# A minibinder against endoribonuclease YbeY

The starting design was an 88-residue minibinder that sat with its β-strands against the endoribonuclease YbeY from an unclassified member of the Acidobacteriota. The target sequence used may represent one domain of that protein.

Target sequence: MSESQKTIVSEIISREGLTGLPDSDSWTAFLQDISVGLELPGSEKCCVEILFTDNEEIHKLNRDYRNKDQVTDVLSFTDGDILPETDEIFLGSVVISVERAEEQAVEIGHTLEEELKFLVLHGLLHLLGYDHEADNGEMAAVQREIKEALPVHFQGVE

Starting binder sequence: EKILVLLMRYRNIVPLAINVDGKVYKIYFVIKPNEDKDNPEYPGDYKVTIYFKDPDGNLEEVAIIYLDEDELEDLLDFLEFIEDYFRR

Predicted starting complex, target first:
């Protein structure tokens, strides 16, 4: 029996002036691929907002919602409710600084696209209830398993 | 007292989360084409159904409004203004 009926569907929002982002079809394919390795909630469809922004906006969000007066690479804002007039569970929002991701991609030595995919996966795991600060390595194990299963997304091939 | 407002978007649904000292209220704007636009009592291009969810999880439809495109843009701009106002 195939049980691949559950997927994550996204709304991608990008602030003006950002370049080098994967297109909508790329995110659709990525989310389909990683959904295989994720324990998605209930029998409902899952959906998410993914917001690509800059250091200024994510700094304000981190300060206002996390009491940290500093830039960060990713923030997650969990919702968890079924959207009205739908059967879809809205997981919430993953907010990513593309500027910070560009810096990290250079430091690590892989592409911006690979870094953004990693940050989206990381943010999604937080929306699903993982917390690497308080767990026994469960989040890191899931991240590693998905990365190893999906080299097309997480290892640049040149 | 700290009030934090977060505006999100998924397809034709605009969730607005309002956090008042840790209690979360949600307003959802569900935006659909107006399928009754030939009826003069329902003018406009869009039907917007508004839902409210209190911190205990009770969800209630609280209004239906009919907007043309300019009025819908004004509504969305106002929601962005509210989000920004509470971030000052």
């Amino acid at each position: 029996m195939s049980e691949s009926q559950k997927t994550i569907v996204s709304e991608i929002i990008s602030r003006e002036g950002l370049t080098g982002l994967p297109d909508s079809d790329s995110w659709t394919a990525f989310l389909q691929d990683i959904s295989v390795g994720l324990e998605l909630p209930g029998s409902e469809k899952c959906c998410v907002e993914i917001l690509f922004t800059d250091n200024e906006e994510i700094h304000k969000l981190n300060r206002d919602y996390r009491n940290k007066d500093q830039v960060t690479d990713v923030l997650s804002f969990t919702d968890g409710d079924i959207l009205p007039e739908t059967d879809e569970i809205f997981l919430g929002s993953v907010v990513i600084s593309v500027e910070r991701a560009e810096e990290q991609a250079v430091e690590i030595g892989h592409t911006l696209e690979e870094e953004l995919k990693f940050l989206v996966l990381h943010g999604l795991l937080h929306l699903l209830g993982y917390d690497h600060e308080a767990d026994n390595g469960e989040m890191a194990a899931v991240q590693r398993e998905i990365k190893e299963a999906l080299p097309v997304h997480f290892q640049g091939v040149e | 007292e700290k009030i934090l407002v977060l505006l999100m978007r998924y397809r034709n649904i605009v969730p607005l989360a309002i956090n008042v000292d840790g209690k979360v209220y949600k307003i959802y704007f569900v935006i659909k084409p107006n399928e009754d636009k030939d009826n003069p009592e329902y003018p406009g291009d869009y039907k917007v159904t508004i839902y409210f969810k209190d911190p205990d999880g009770n969800l209630e439809e609280v209004a239906i409004i009919y907007l043309d495109e300019d009025e819908l843009e004004d509504l969305l701009d106002f929601l962005e203004f509210i989000e920004d106002y509470f971030r000052r």

All structures and effects described here were predicted by computation, and none was tested in the laboratory.

The binder's first strand ran along the target, with Leu4 against target Tyr65, Leu6 against Phe77, and Met8 against Phe90 and Ser93. Binder Tyr10 lay among several target side chains, while the backbones of binder Val5, Arg9 and Arg11 formed hydrogen bonds to target Tyr65, Glu49 and Glu11, respectively. Strands 2 to 4 faced an acidic target loop, spanning Asp79 to Phe90, with the nonpolar Leu83 and Pro84 at its middle.

Each mutant was compared with the reference, meaning the best design up to that point, which was initially the starting design.

## The acidic loop and the end of the first strand

The replacement Y28S, in strand 3, was predicted to be strongly deleterious. Binder Tyr28 had rested on target Leu83 and Pro84, and the serine mutant could not be placed reliably on the target. An aromatic ring offers a broad face to leucine and proline, so the much smaller, polar serine probably left this patch uncovered.

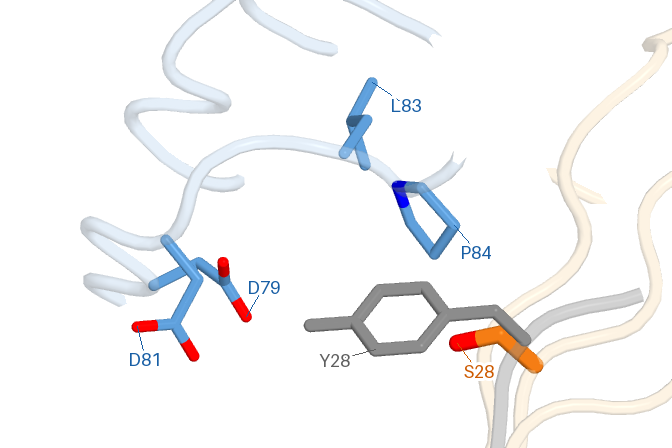
Y28S laid onto the reference pose, with the old side chain in gray, the new one in orange, and target Asp79, Asp81, Leu83 and Pro84 in blue. Dashes in these pictures mark polar contacts in a single prediction; only those that persist from model to model count as bonds in the text.

A mutant combining K2E and Y10R ranked far lower than the reference. Binder Tyr10 had contacted target Val9, Ser10, Glu11, Cys47, Leu83 and Phe90, and had hydrogen-bonded to Glu88. Arginine made only a salt bridge to Glu88, the binder shifted, and its Val5 and Arg11 lost their backbone hydrogen bonds. Binder Lys2 had merely grazed target Asp64 and Asn67, and glutamate there made no lasting contact. Lost aromatic packing was thus the likelier cause, although the replacements were not separated.

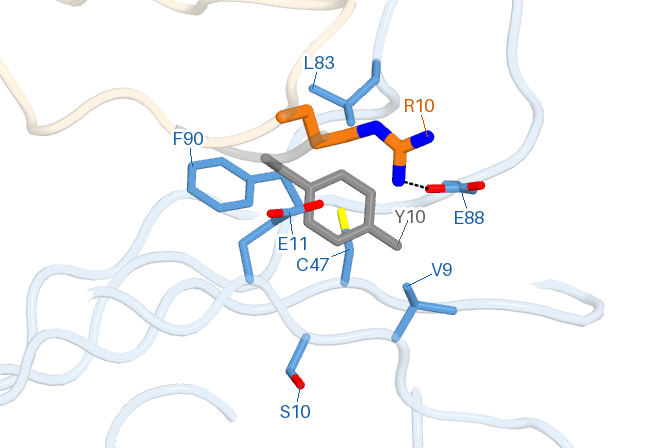
Y10R among target Val9, Ser10, Glu11, Cys47, Leu83, Glu88 and Phe90.

Y28K with Y51N gave a much poorer predicted binder, for which no dependable binding arrangement emerged. In the reference, Tyr51 of strand 4 had lain against target Pro84 and Glu85 and hydrogen-bonded to the latter. The mutant therefore lacked both rings that had met Pro84, and a flexible lysine and a short asparagine were presumably poor substitutes.

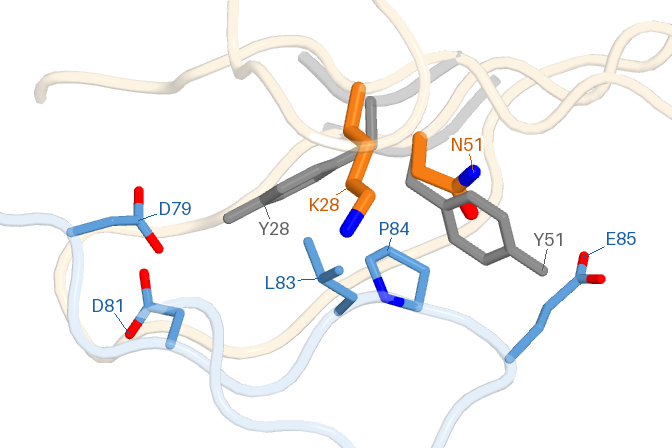
Y28K and Y51N laid onto the reference pose near target Leu83, Pro84 and Glu85.

The pair Y28R and L59V also ranked far lower, and its position on the target was uncertain. Arginine might have seemed suited to an acidic loop, but the residues beneath binder Tyr28 were nonpolar. Binder Leu59, in strand 5, had only brushed target Pro84.

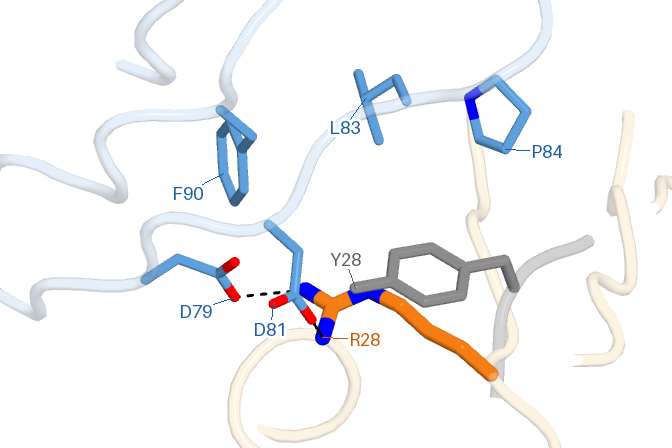
Y28R with target Asp79, Asp81, Leu83, Pro84 and Phe90.

R11Y and K26H together were predicted to be strongly deleterious, and the modelled complex was ill defined. Binder Arg11, just beyond the first strand, had formed a salt bridge with target Glu88, while Lys26 of strand 3 had paired with target Asp79 and Asp81. Tyrosine is uncharged and histidine mostly so at neutral pH, which suggested a loss of charge complementarity, though neither replacement could be blamed individually.

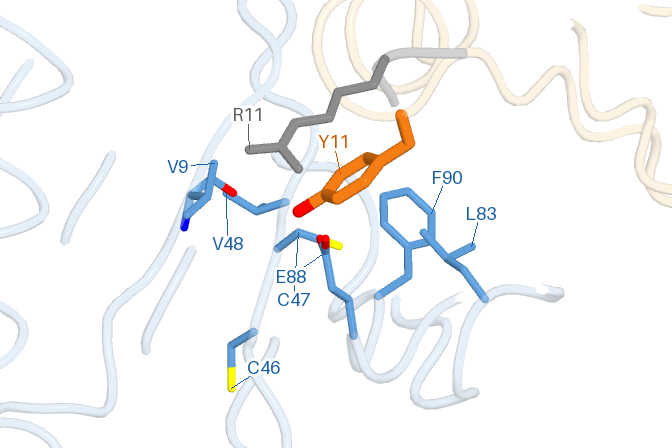
R11Y laid onto the reference pose near target Val9, Cys47, Leu83, Glu88 and Phe90.

On its own, L59V was predicted to be neutral and was not retained. The shorter valine gave up the glancing contact with target Pro84; elsewhere, binder Lys26 settled against target Asp81 and binder Val30 left target Glu85. This tolerance pointed to Y28R as the damaging member of the earlier pair.

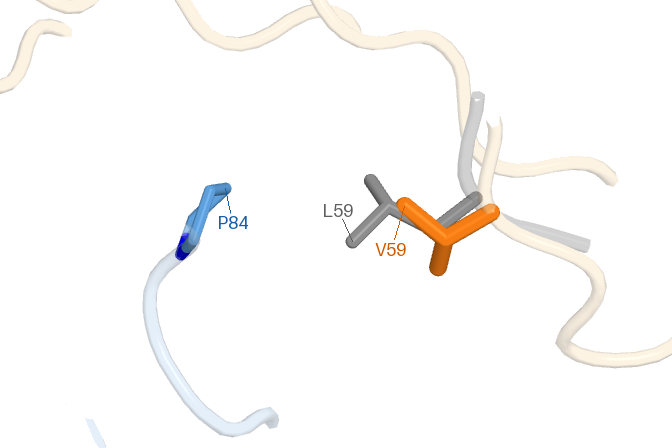
L59V beside target Pro84.

Combining R9E with Y28A produced a far poorer predicted binder with no trustworthy placement. Alanine removed the ring that had covered target Leu83 and Pro84. Binder Arg9 had made a backbone hydrogen bond to target Glu49, which glutamate could in principle preserve, though at the risk of charge repulsion. Given the Y28S result, the missing ring may have been enough to explain the outcome.

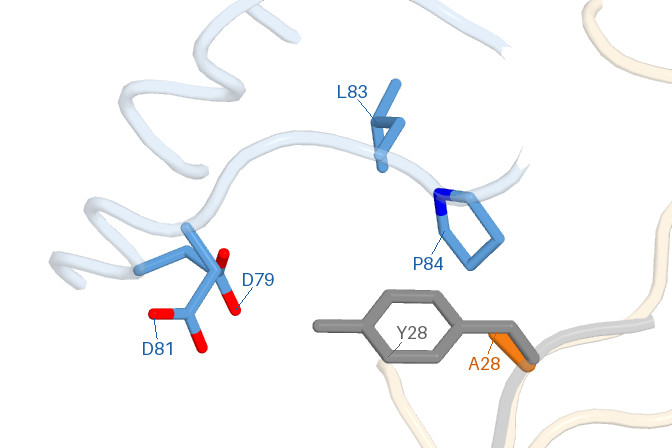
Y28A laid onto the reference pose near target Asp79, Asp81, Leu83 and Pro84.

## The nonpolar contacts of the sheet

L6P, in the first strand, ranked lower than the reference. Proline kept the leucine's contact with target Phe77 and also reached Leu61 and Tyr65, while binder Lys26 and Glu83 gained hydrogen bonds to target Asp79 and Tyr65, respectively. However, Tyr65 lost its packing with binder Leu4 and its hydrogen bond to the Val5 backbone, and binder Val30 left target Glu85. Proline restricts the backbone and lacks an amide hydrogen, so it probably distorted the strand at a cost that the added contacts did not repay.

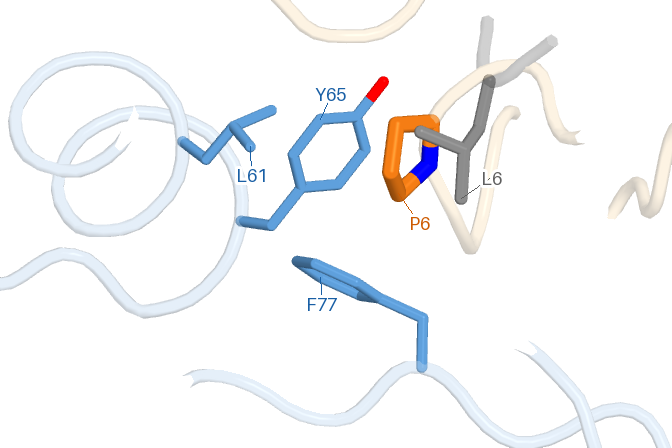
L6P with target Leu61, Tyr65 and Phe77.

The mutant carrying Y28L and V30Y ranked far lower and could not be positioned with confidence. Leucine kept position 28 hydrophobic but lacked the flat ring that had covered target Leu83 and Pro84. Tyrosine added bulk where binder Val30, on the same strand, had met target Glu85. Either change of shape could have spoiled the fit.

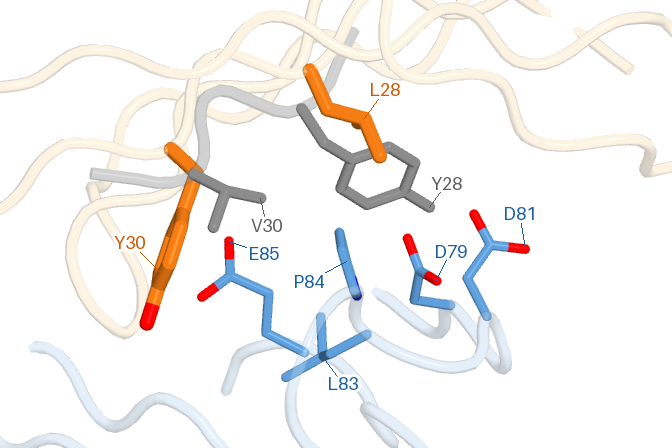
Y28L and V30Y near target Leu83, Pro84 and Glu85.

M8Y with R87Y was predicted to be deleterious. Binder Met8 had fitted against target Phe90 and Ser93, whereas tyrosine only skimmed Glu49 and Ser93, perhaps because a rigid ring could not follow the path of a flexible methionine. Near the binder's C-terminus, position 87 exchanged target Leu61 for Asp64 and Tyr65. Other contacts came and went, with binder Leu4 leaving target Tyr65 and Pro15 leaving target Phe90. The share of each replacement remained unresolved.

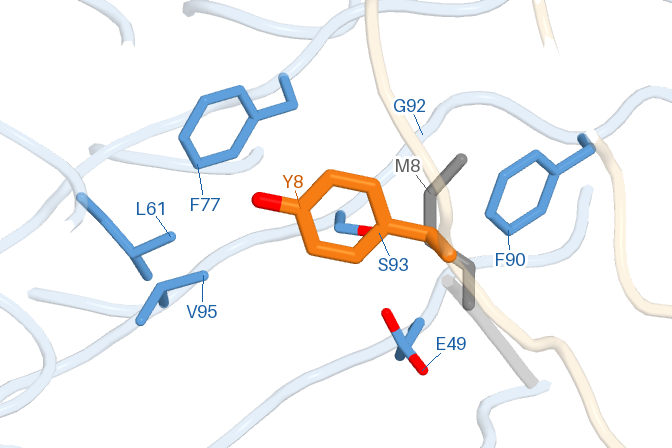
M8Y among target Glu49, Phe77, Phe90 and Ser93.

## The C-terminus and the margins of the interface

K23E with R88Q gave a better predicted binder, which became the reference. Position 23, in strand 3, had no persistent target contact before or after, and Gln88 just reached target Asp64, which Arg88 had not engaged. Binder Lys26 gained a hydrogen bond to the backbone of target Asp79. These small differences did not readily explain the gain or show which replacement produced it.

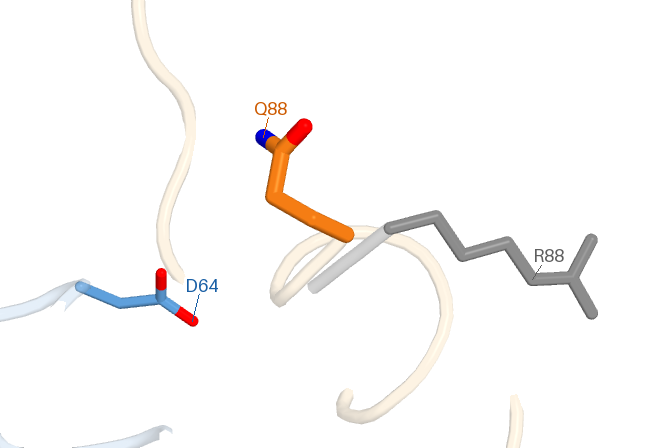
R88Q beside target Asp64.

Added to this reference, P15A in strand 2 was predicted to be beneficial and was carried forward. The proline had touched target Phe90, but alanine made no sustained contact. Binder Arg87 moved from target Leu61 to Glu57, near the like-charged Arg15, and binder Gln88 settled against target Asp64. Removing a proline may have relaxed the strand, since the local contacts alone did not account for the improvement.

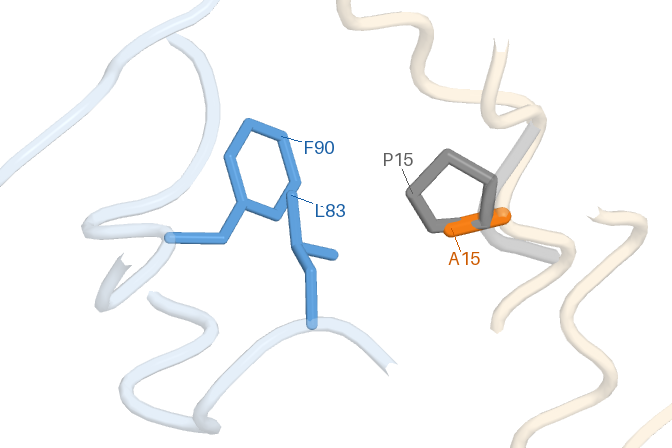
P15A with target Leu83 and Phe90.

V24I, in strand 3, left the ranking essentially unchanged and was not kept. Neither valine nor isoleucine engaged the target steadily, consistent with a conservative change outside the contact surface. The only new feature was that binder Arg11 lay close to the positively charged target Lys45.

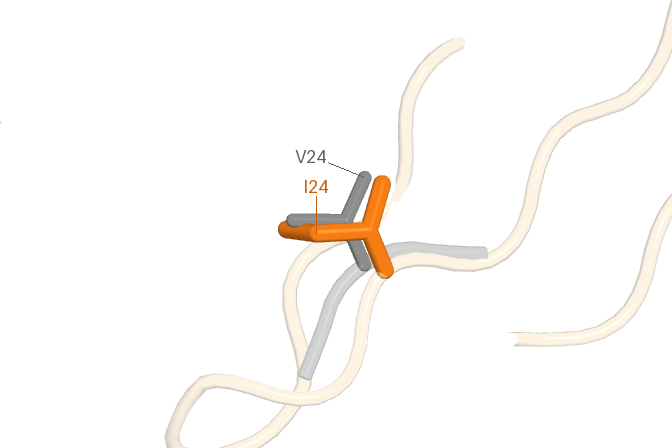
V24I, with no target residue near enough to be drawn.

## The salt bridges to the acidic loop

K53R with I65L ranked higher, and both replacements entered the reference. In strand 4, Arg53 preserved the lysine's packing and salt bridge with target Asp81 and added a hydrogen bond to the backbone of target Ile82, although binder Tyr28 lost a hydrogen bond to Asp81. Position 65, in strand 5, had no regular target contact with either side chain. Arginine can donate hydrogen bonds in several directions at once, which made it a plausible source of the gain, but it was not tried alone.

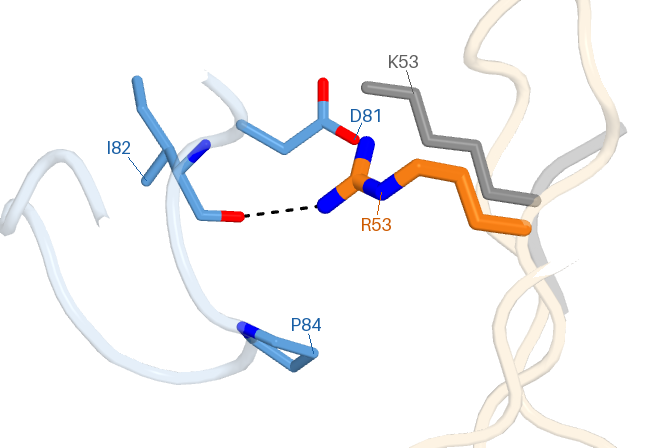
K53R with target Asp81, Ile82 and Pro84.

R11G yielded a poorer predicted binder and was set aside. Glycine retained the backbone hydrogen bond to target Glu11 and removed the like charge near Lys45, but it forfeited the salt bridge to Glu88. Binder Tyr10 also lost its packing and hydrogen bond with that glutamate. Although binder Val5 regained its backbone hydrogen bond to target Tyr65, holding Glu88 apparently mattered more.

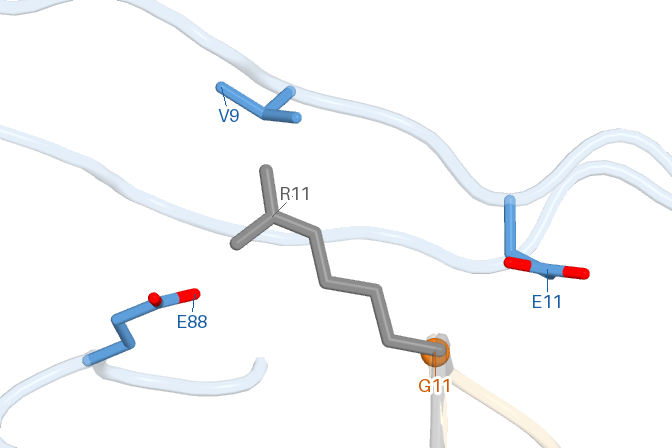
R11G with target Val9, Glu11 and Glu88.

## The interface as a whole

The best design carried P15A, K23E, K53R, I65L and R88Q. It ranked far higher than the starting design, and its interface was predicted with confidence.

Final binder sequence: EKILVLLMRYRNIVALAINVDGEVYKIYFVIKPNEDKDNPEYPGDYKVTIYFRDPDGNLEEVAILYLDEDELEDLLDFLEFIEDYFRQ

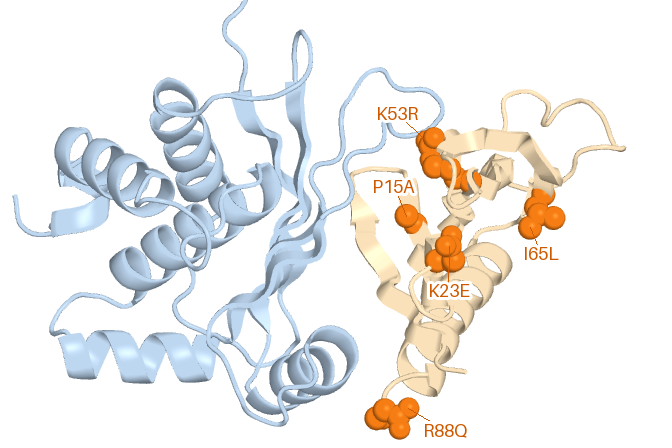
The final complex, with the target in pale blue, the binder in pale orange, and side chains that differ from the start as orange spheres.

The predictions favored a binder that covered the nonpolar middle of the target's acidic loop with aromatic rings and met its carboxylates with positive charges. Binder Tyr28 and Tyr51 supplied the rings around target Leu83 and Pro84, while Tyr10 linked that loop to target Val9 and Cys47. The charges came from binder Lys26 and Arg53 at target Asp81, with Lys26 also reaching Asp79, from Lys32 at target Glu85, and from Arg11 at target Glu88. Along the first strand, the favored designs kept the nonpolar Leu4, Leu6 and Met8 against target Tyr65, Phe77 and Phe90.

The predictions disfavored every mutant that lost the ring at position 28 or 10 or the charge at position 11, although several of these carried a second replacement. They also disfavored proline at strand positions 6 and 15, even though it offered more contact. The better predicted binders left the aromatic residues and salt bridges in place, and differed through conservative replacements or changes at the margins of the interface.